The target was UPF0254 protein MK0012, from Methanopyri. Its binding site combined an exposed stretch of β-strand with neighbouring loops and helices.

Target sequence: MLRVATAECFTHGFVGREIHASASGYTGELGSEILGTELEGKVSVVAACFIPTVSGLRSLLGIDPPEPDEVSKSGAKAYREETDRKVAVMMARAVRERTGADVGIGTTAGIGRGAICLDDGEITLLGRTDVHANLLKPDERIRKRQLQGIKRSLVMFRAYFRCELDELLEEEWVEEVTRDLP

Starting design, a 66-residue minibinder: TIIKRTPDYLYVYIYEDGHVSWIFINLDDFADDDDDDDDAFKSGLKLLKRLFTGFDEDDAKIIDVN

The two are predicted to dock like this:
Amino acid sequence: MLRVATAECFTHGFVGREIHASASGYTGELGSEILGTELEGKVSVVAACFIPTVSGLRSLLGIDPPEPDEVSKSGAKAYREETDRKVAVMMARAVRERTGADVGIGTTAGIGRGAICLDDGEITLLGRTDVHANLLKPDERIRKRQLQGIKRSLVMFRAYFRCELDELLEEEWVEEVTRDLP
Amino acid sequence: TIIKRTPDYLYVYIYEDGHVSWIFINLDDFADDDDDDDDAFKSGLKLLKRLFTGFDEDDAKIIDVN
Repeated sequence: MLRVATAECFTHGFVGREIHASASGYTGELGSEILGTELEGKVSVVAACFIPTVSGLRSLLGIDPPEPDEVSKSGAKAYREETDRKVAVMMARAVRERTGADVGIGTTAGIGRGAICLDDGEITLLGRTDVHANLLKPDERIRKRQLQGIKRSLVMFRAYFRCELDELLEEEWVEEVTRDLP
Repeated sequence: TIIKRTPDYLYVYIYEDGHVSWIFINLDDFADDDDDDDDAFKSGLKLLKRLFTGFDEDDAKIIDVN
């Protein structure tokens, strides 16, 4: 049984929900189009978290999040894409470690294309969308980025589950990152 | 903090400064626990405390959902 935990910002918890649905044998959902039936009885979502705030990263995952890259006049906080990449890695690792899952998935997006991370304690995969959006100046791209982020998170997990990472890493939107060591 | 409880899972809603965070916890994942629903809930609550260090179970409202 592969145990999975998710910590999600811009994907709003849908990644964890879709994996859980597919693993539980639900039909007709978005996850069954991408994930099929092969997860059933083989994957368990231990926990799925929706964390919409920087302070929530500290209180719910115990991480020390970076200072926001931009703050609007109303006080709304956002990361730029390079910071989103670092934060997604922190989220994936923290949720995996704190839940005892085999795999952690973290997602966040402020200004730019966002970041999607899958970490299993040995390998770290980092993905993105192709949709540039700005959380501080929202328009229709916010929803487009969110939808693509959900789908690409599921594609990354499917490739991990199938042991098809070589094929996944041929995509321009995915990379393997070196783990930072103390 | 509001906890909606079913035999299979917990939904935990955390309200702060006009924002809502939530945590889904799968109670069926506790294969090494006893098969008692109370033991699964206690295991799920233990996991919640590992995630949410500021959790105060005395202030939590538990709602059974079926």

The binder's third strand paired with the target's backbone at Val46, Ala48 and Phe50, while its second helix lay against the target's Arg98 and Thr99. Each mutant carried one or more swaps in the binder and was compared with the baseline, the best design so far. All structures and effects on binding described here were computed, not measured.

Ser21Phe was predicted to leave binding about the same. The serine in the third strand had only grazed the target, whereas the ring lay against the target's Ile51, Pro52, Thr53, Gly56 and Leu60. Broader contact brought no clear benefit, and the swap was dropped.

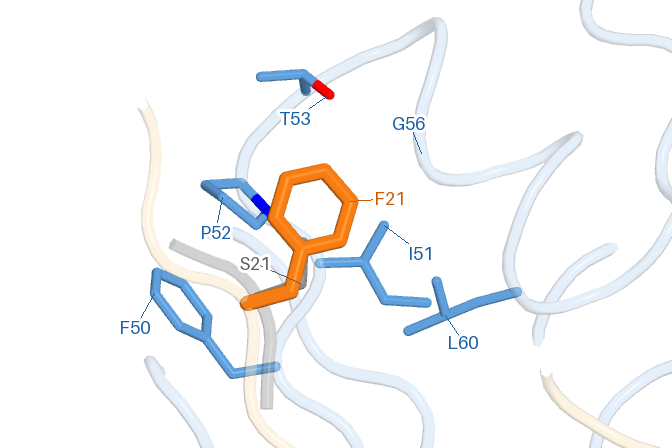
Ser21Phe near the target's Ile51, Pro52, Thr53 and Leu60, with the old side chain gray, the new one orange and target residues blue. Each close-up shows one of several predicted models, with close polar atoms joined by dashes; only those that persist from model to model count as bonds in the text.

Leu47Met, in the second helix, also made little predicted difference and was set aside. Both side chains rested on the target's Thr99, suggesting that either flexible hydrophobic group could serve.

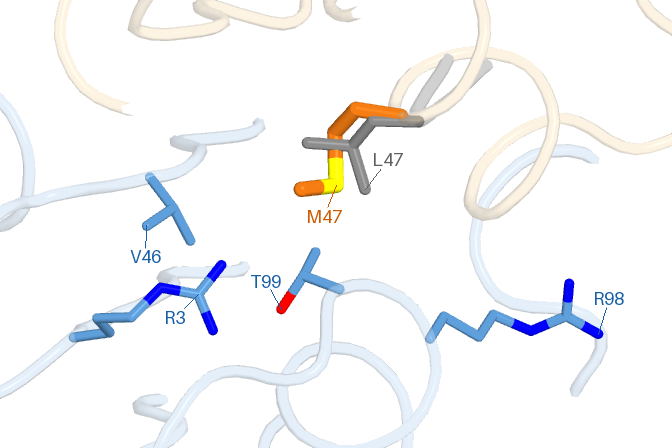
Leu47Met near the target's Arg98 and Thr99.

Trp22Ser, Ile23Met and Asn26Met together were predicted to weaken binding sharply. The original strand residues had touched the target's Gly13, Arg17, Val45, Val46 and Ala48 through Phe50. The mutant could not be placed reliably, so no individual swap could be blamed.

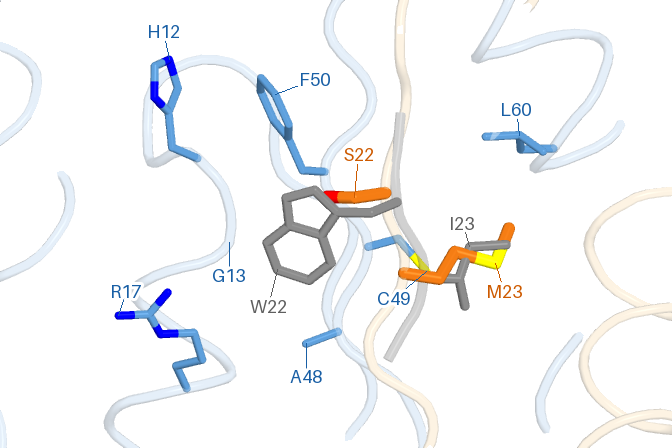
Trp22Ser and Ile23Met near the target's Gly13, Arg17, Cys49 and Phe50.

Asp29Val, in the first helix, was predicted to strengthen binding and entered the baseline. The aspartate had formed a salt bridge with the target's Arg3 and a hydrogen bond to Ser44; valine merely brushed Ser44 through Val46. Those polar bonds may not have repaid the cost of stripping water from a charged group.

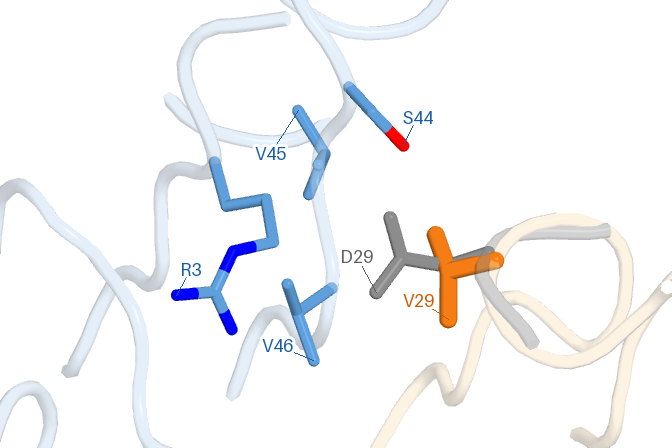
Asp29Val near the target's Arg3, Ser44 and Val46.

With Ile23Phe, predicted binding became much weaker. Isoleucine had sat against the target's Cys49, and phenylalanine reached Leu60 as well. The rigid ring probably fitted this space poorly despite its longer reach, and the branched isoleucine, well suited to a strand, stayed.

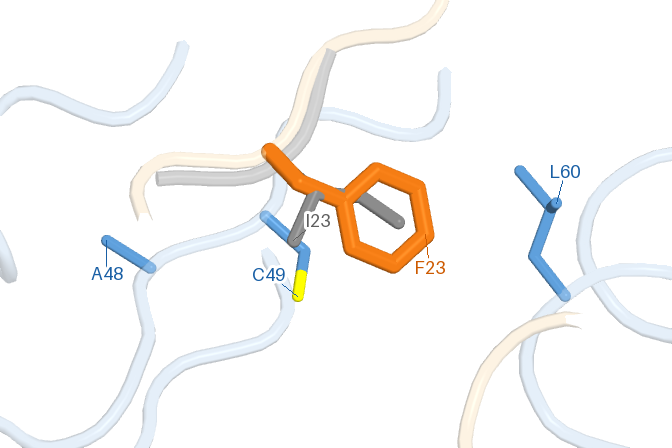
Ile23Phe near the target's Cys49 and Leu60.

Pairing Ser21Asn with Asn26Gln was predicted to weaken binding greatly. Asn21 met the target's Leu60. Gln26 retained backbone pairing with the target's Val46, but traded the hydrogen bond to Val45's backbone for one to Ser44. The binder's Ile14 and Phe24 also lost contact with the target's Leu60 and Val45, respectively, hinting at a disturbed strand fit.

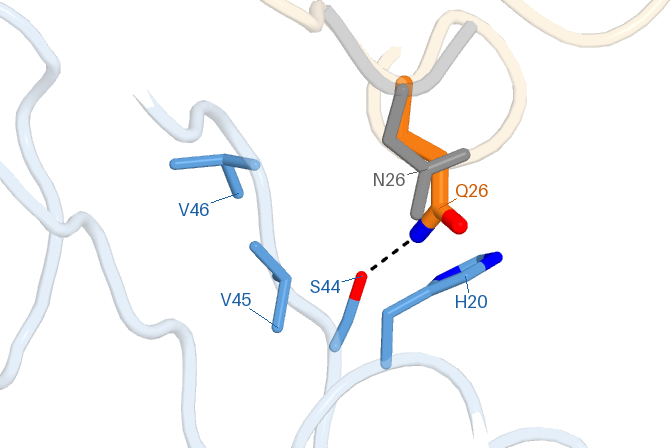
Asn26Gln near the target's Ser44, Val45 and Val46.

Combining Ile23Thr, Leu47Val and Phe52Leu gave a steep predicted loss of binding. The larger originals had covered the target's Cys49, Thr99 and Leu60, respectively. Shrinking them all may have removed too much hydrophobic surface, although the model gave no trustworthy arrangement to inspect.

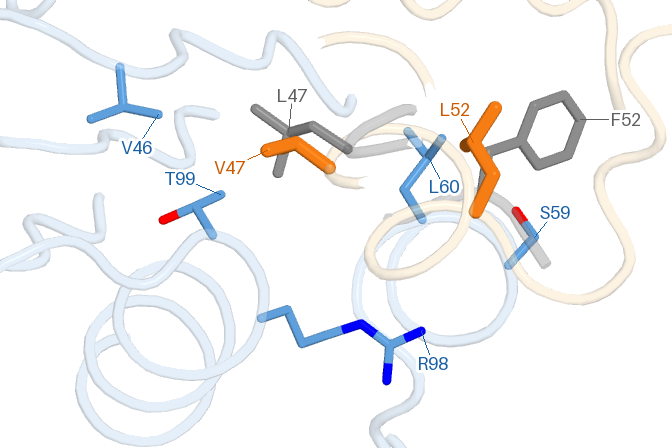
Phe52Leu and Leu47Val near the target's Leu60 and Thr99.

Ile25Leu with Leu51Tyr was predicted to bind far more weakly. Strand position 25 remained peripheral. Tyr51 kept leucine's contact with the target's Thr99 and added hydrogen bonds there and at Arg98, but the binder's Leu47 lost its hold on Thr99. The bulky ring may have displaced the helix, offsetting contacts gained nearby.

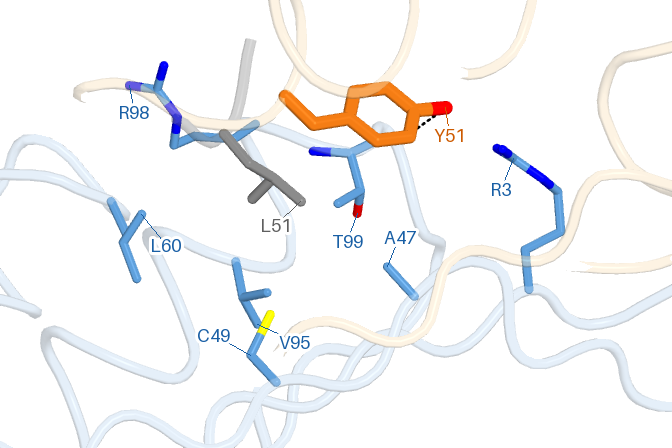
Leu51Tyr near the target's Cys49, Arg98 and Thr99.

Ser21His, Leu51Glu and Phe52Met were jointly predicted to weaken binding severely. His21 gained a hydrogen bond to the target's Thr53, and Met52 still met Leu60, but Glu51 lost leucine's close contact with Thr99. A charge in this largely nonpolar setting was a plausible, unisolated cause.

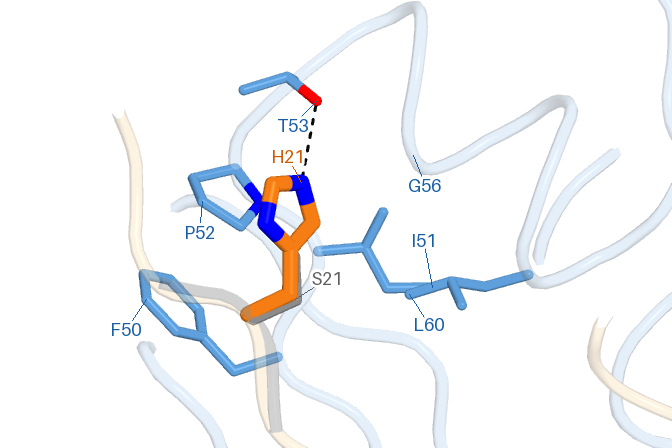
Ser21His near the target's Pro52, Thr53 and Leu60.

The mutant carrying Ile14Met, Leu47Asn and Arg50Phe showed much weaker predicted binding. Ile14, in the second strand, had touched the target's Leu60, Leu47 had covered Thr99, and Arg50 had hydrogen-bonded with Arg98. No dependable complex emerged, though phenylalanine could not have replaced arginine's side-chain hydrogen bonding.

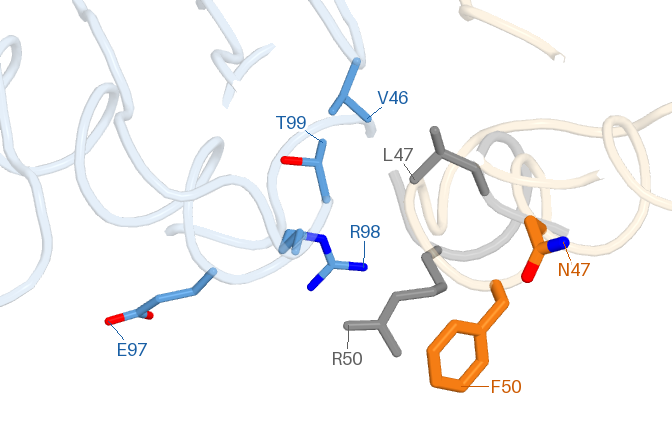
Arg50Phe and Leu47Asn near the target's Arg98 and Thr99.

Phe52Tyr, Thr53Pro and Asp58Lys, all in loop positions, were predicted to strengthen binding and were carried forward. Tyr52 preserved the ring's contact with the target's Leu60 and added Ser59. Position 53 still only skimmed the target, and position 58 made no lasting contact. The binder's Val29 and Leu51 also settled against the target's Val46 and Cys49, respectively. The credit belonged to the set.

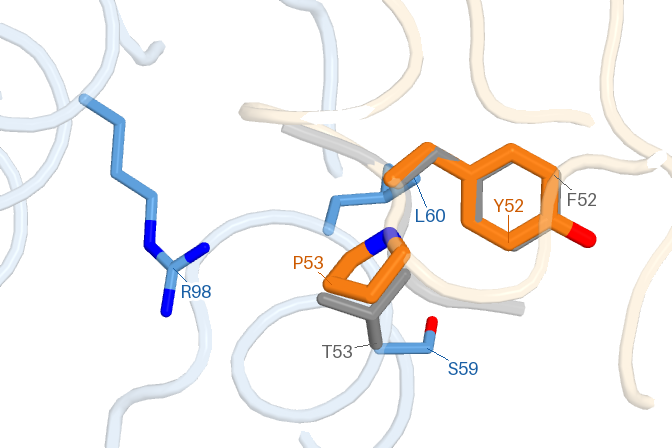
Phe52Tyr and Thr53Pro near the target's Ser59, Leu60 and Arg98.

A large predicted weakening followed His19Gln, Asn26Gly and Tyr52Arg. Gln19 still touched the target's Thr53. Gly26 kept backbone pairing but had no side chain to bond with the target's Val45 or rest on Val46, and Arg52 retained Leu60 without Ser59. The newly gained contacts of the binder's Val29 and Leu51 also disappeared, suggesting a looser interface.

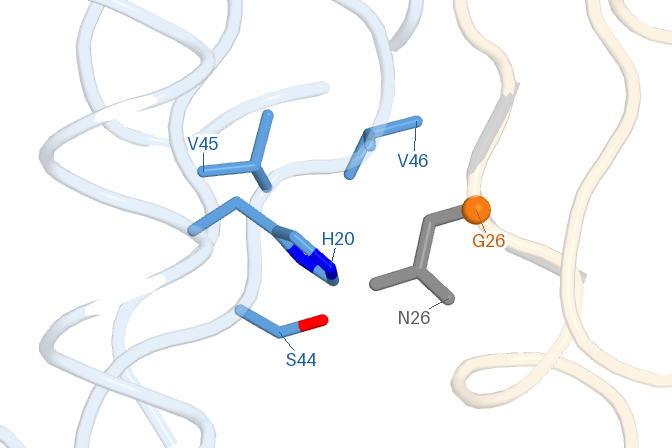
Asn26Gly near the target's Val45 and Val46.

Asp17Leu, Trp22Phe and Val29Pro were predicted to weaken binding. In its loop, Leu17 exchanged aspartate's hydrogen bond to the target's Ser55 for backbone bonds and contact with Gly56, Ser59 and Leu60. Phe22 held the target's Phe50 but lost Gly13, while Pro29 withdrew from Val46. The losses apparently outweighed the gains.

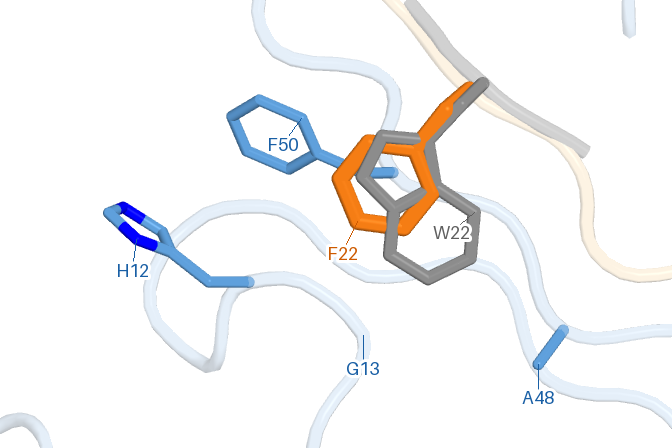
Trp22Phe near the target's Gly13 and Phe50.

Thr1Val with Tyr15Phe was predicted to strengthen binding and became the baseline. Neither position, at the chain's start or in the second strand, steadily touched the target before or after, and the binder's Asp17 lost its bond to the target's Ser55. The contacts did not explain the gain.

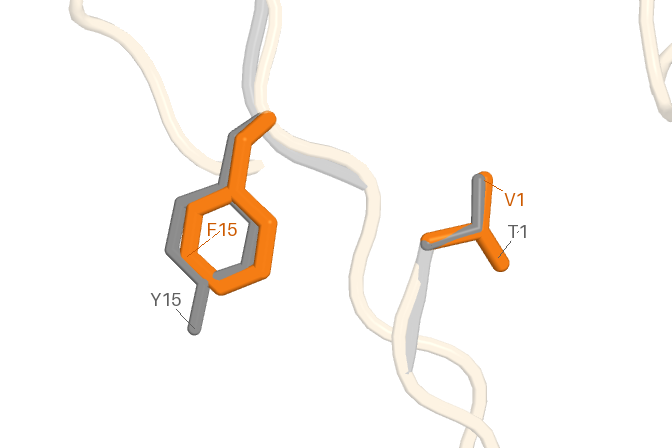
Thr1Val and Tyr15Phe, with no target residue close enough to draw.

Predicted binding weakened with Trp22Tyr and Tyr52Ser. Tyr22 kept the target's Phe50 but not Gly13. Ser52 still touched Leu60 and hydrogen-bonded to Ser59's backbone, and the binder's Tyr9 gained the target's His20. Losing the ring at position 52 may have cost more than these additions supplied.

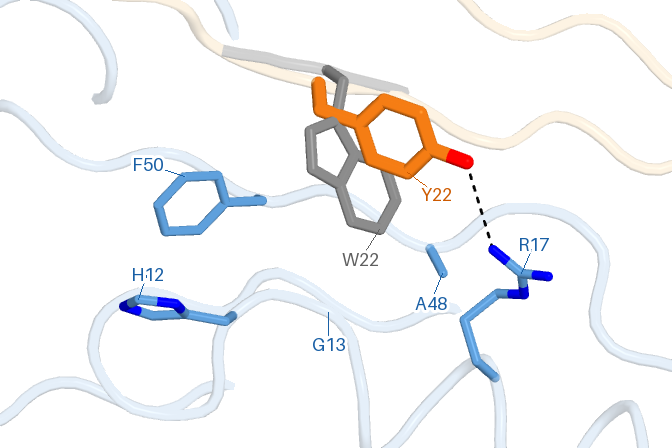
Trp22Tyr near the target's Gly13 and Phe50.

Trp22Gly with Asp64Asn left predicted binding essentially unchanged and was not adopted. Glycine gave up tryptophan's side-chain contacts with the target's Gly13 and Phe50 but preserved backbone pairing with Phe50. Position 64, in the fourth strand, stayed clear of the target, and the binder's Asp17 regained its bond to the target's Ser55. The large ring appeared dispensable here.

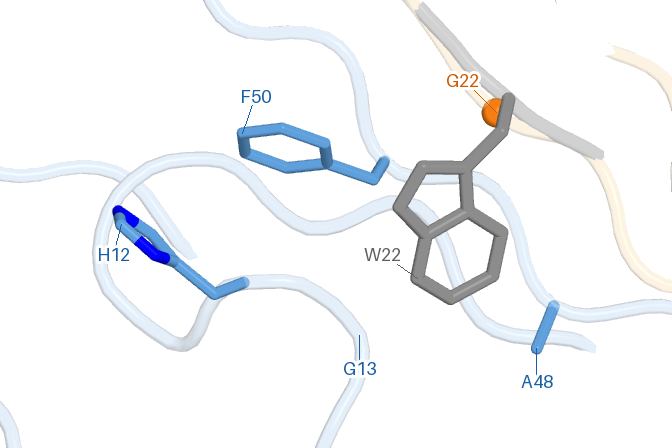
Trp22Gly near the target's Gly13 and Phe50.

Pro7Ser, Tyr11Asp and Trp22Gly together were predicted neither to strengthen nor to weaken binding appreciably, so the baseline stood. Loop position 7 made no steady contact, while Asp11, in the second strand, formed a new salt bridge with the target's Arg17. Gly22 again kept only its backbone bond, suggesting that pairing mattered more than bulk there.

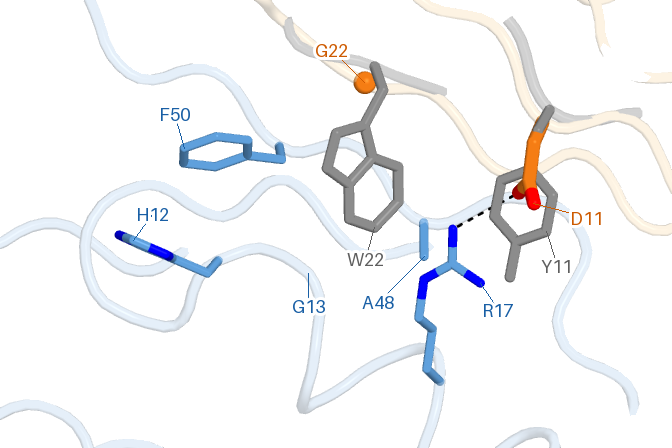
Trp22Gly and Tyr11Asp near the target's Arg17 and Phe50.

The best design carried Thr1Val, Tyr15Phe, Asp29Val, Phe52Tyr, Thr53Pro and Asp58Lys. It was predicted to bind far more strongly than the starting design, with a confidently modelled interface.

Final sequence: VIIKRTPDYLYVYIFEDGHVSWIFINLDVFADDDDDDDDAFKSGLKLLKRLYPGFDEKDAKIIDVN

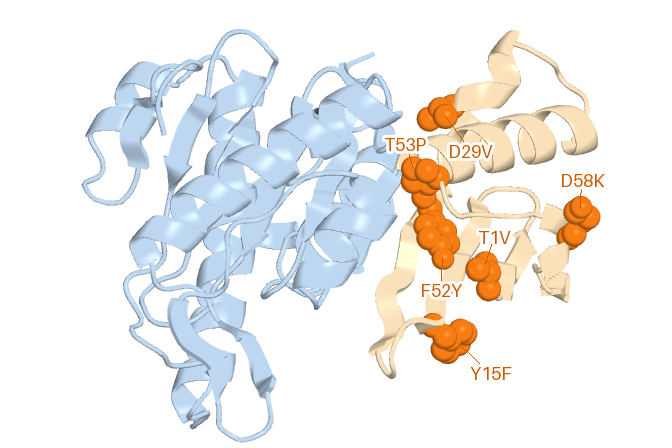
The final complex, with the target pale blue, the binder pale orange and side chains differing from the start shown as orange spheres.

For this target, the predictions favored a binder strand whose positions 22, 24 and 26 paired with the target's Phe50, Ala48 and Val46. Along it, Ile23 suited the target's Cys49, Phe24 lay against His20 and Ala48, and Asn26 bonded to Val45's backbone. Every mutant replacing Asn26 fared much worse, although each carried other swaps. Position 22 tolerated glycine, and nearby position 29 preferred valine to aspartate.

Beside the strand, the predictions favored leucine or methionine at binder position 47 and leucine at 51 against the target's Thr99, with Arg50 bonding to the backbone of the target's Glu97 and Arg98. The target's Leu60 was best served by the binder's Ile14 and an aromatic residue at 52, with tyrosine also covering Ser59. The clearest thing to avoid was phenylalanine at 23; combined swaps also cautioned against a ring or charge at 51 and loss of the ring at 52. Extra contacts alone did not ensure stronger predicted binding.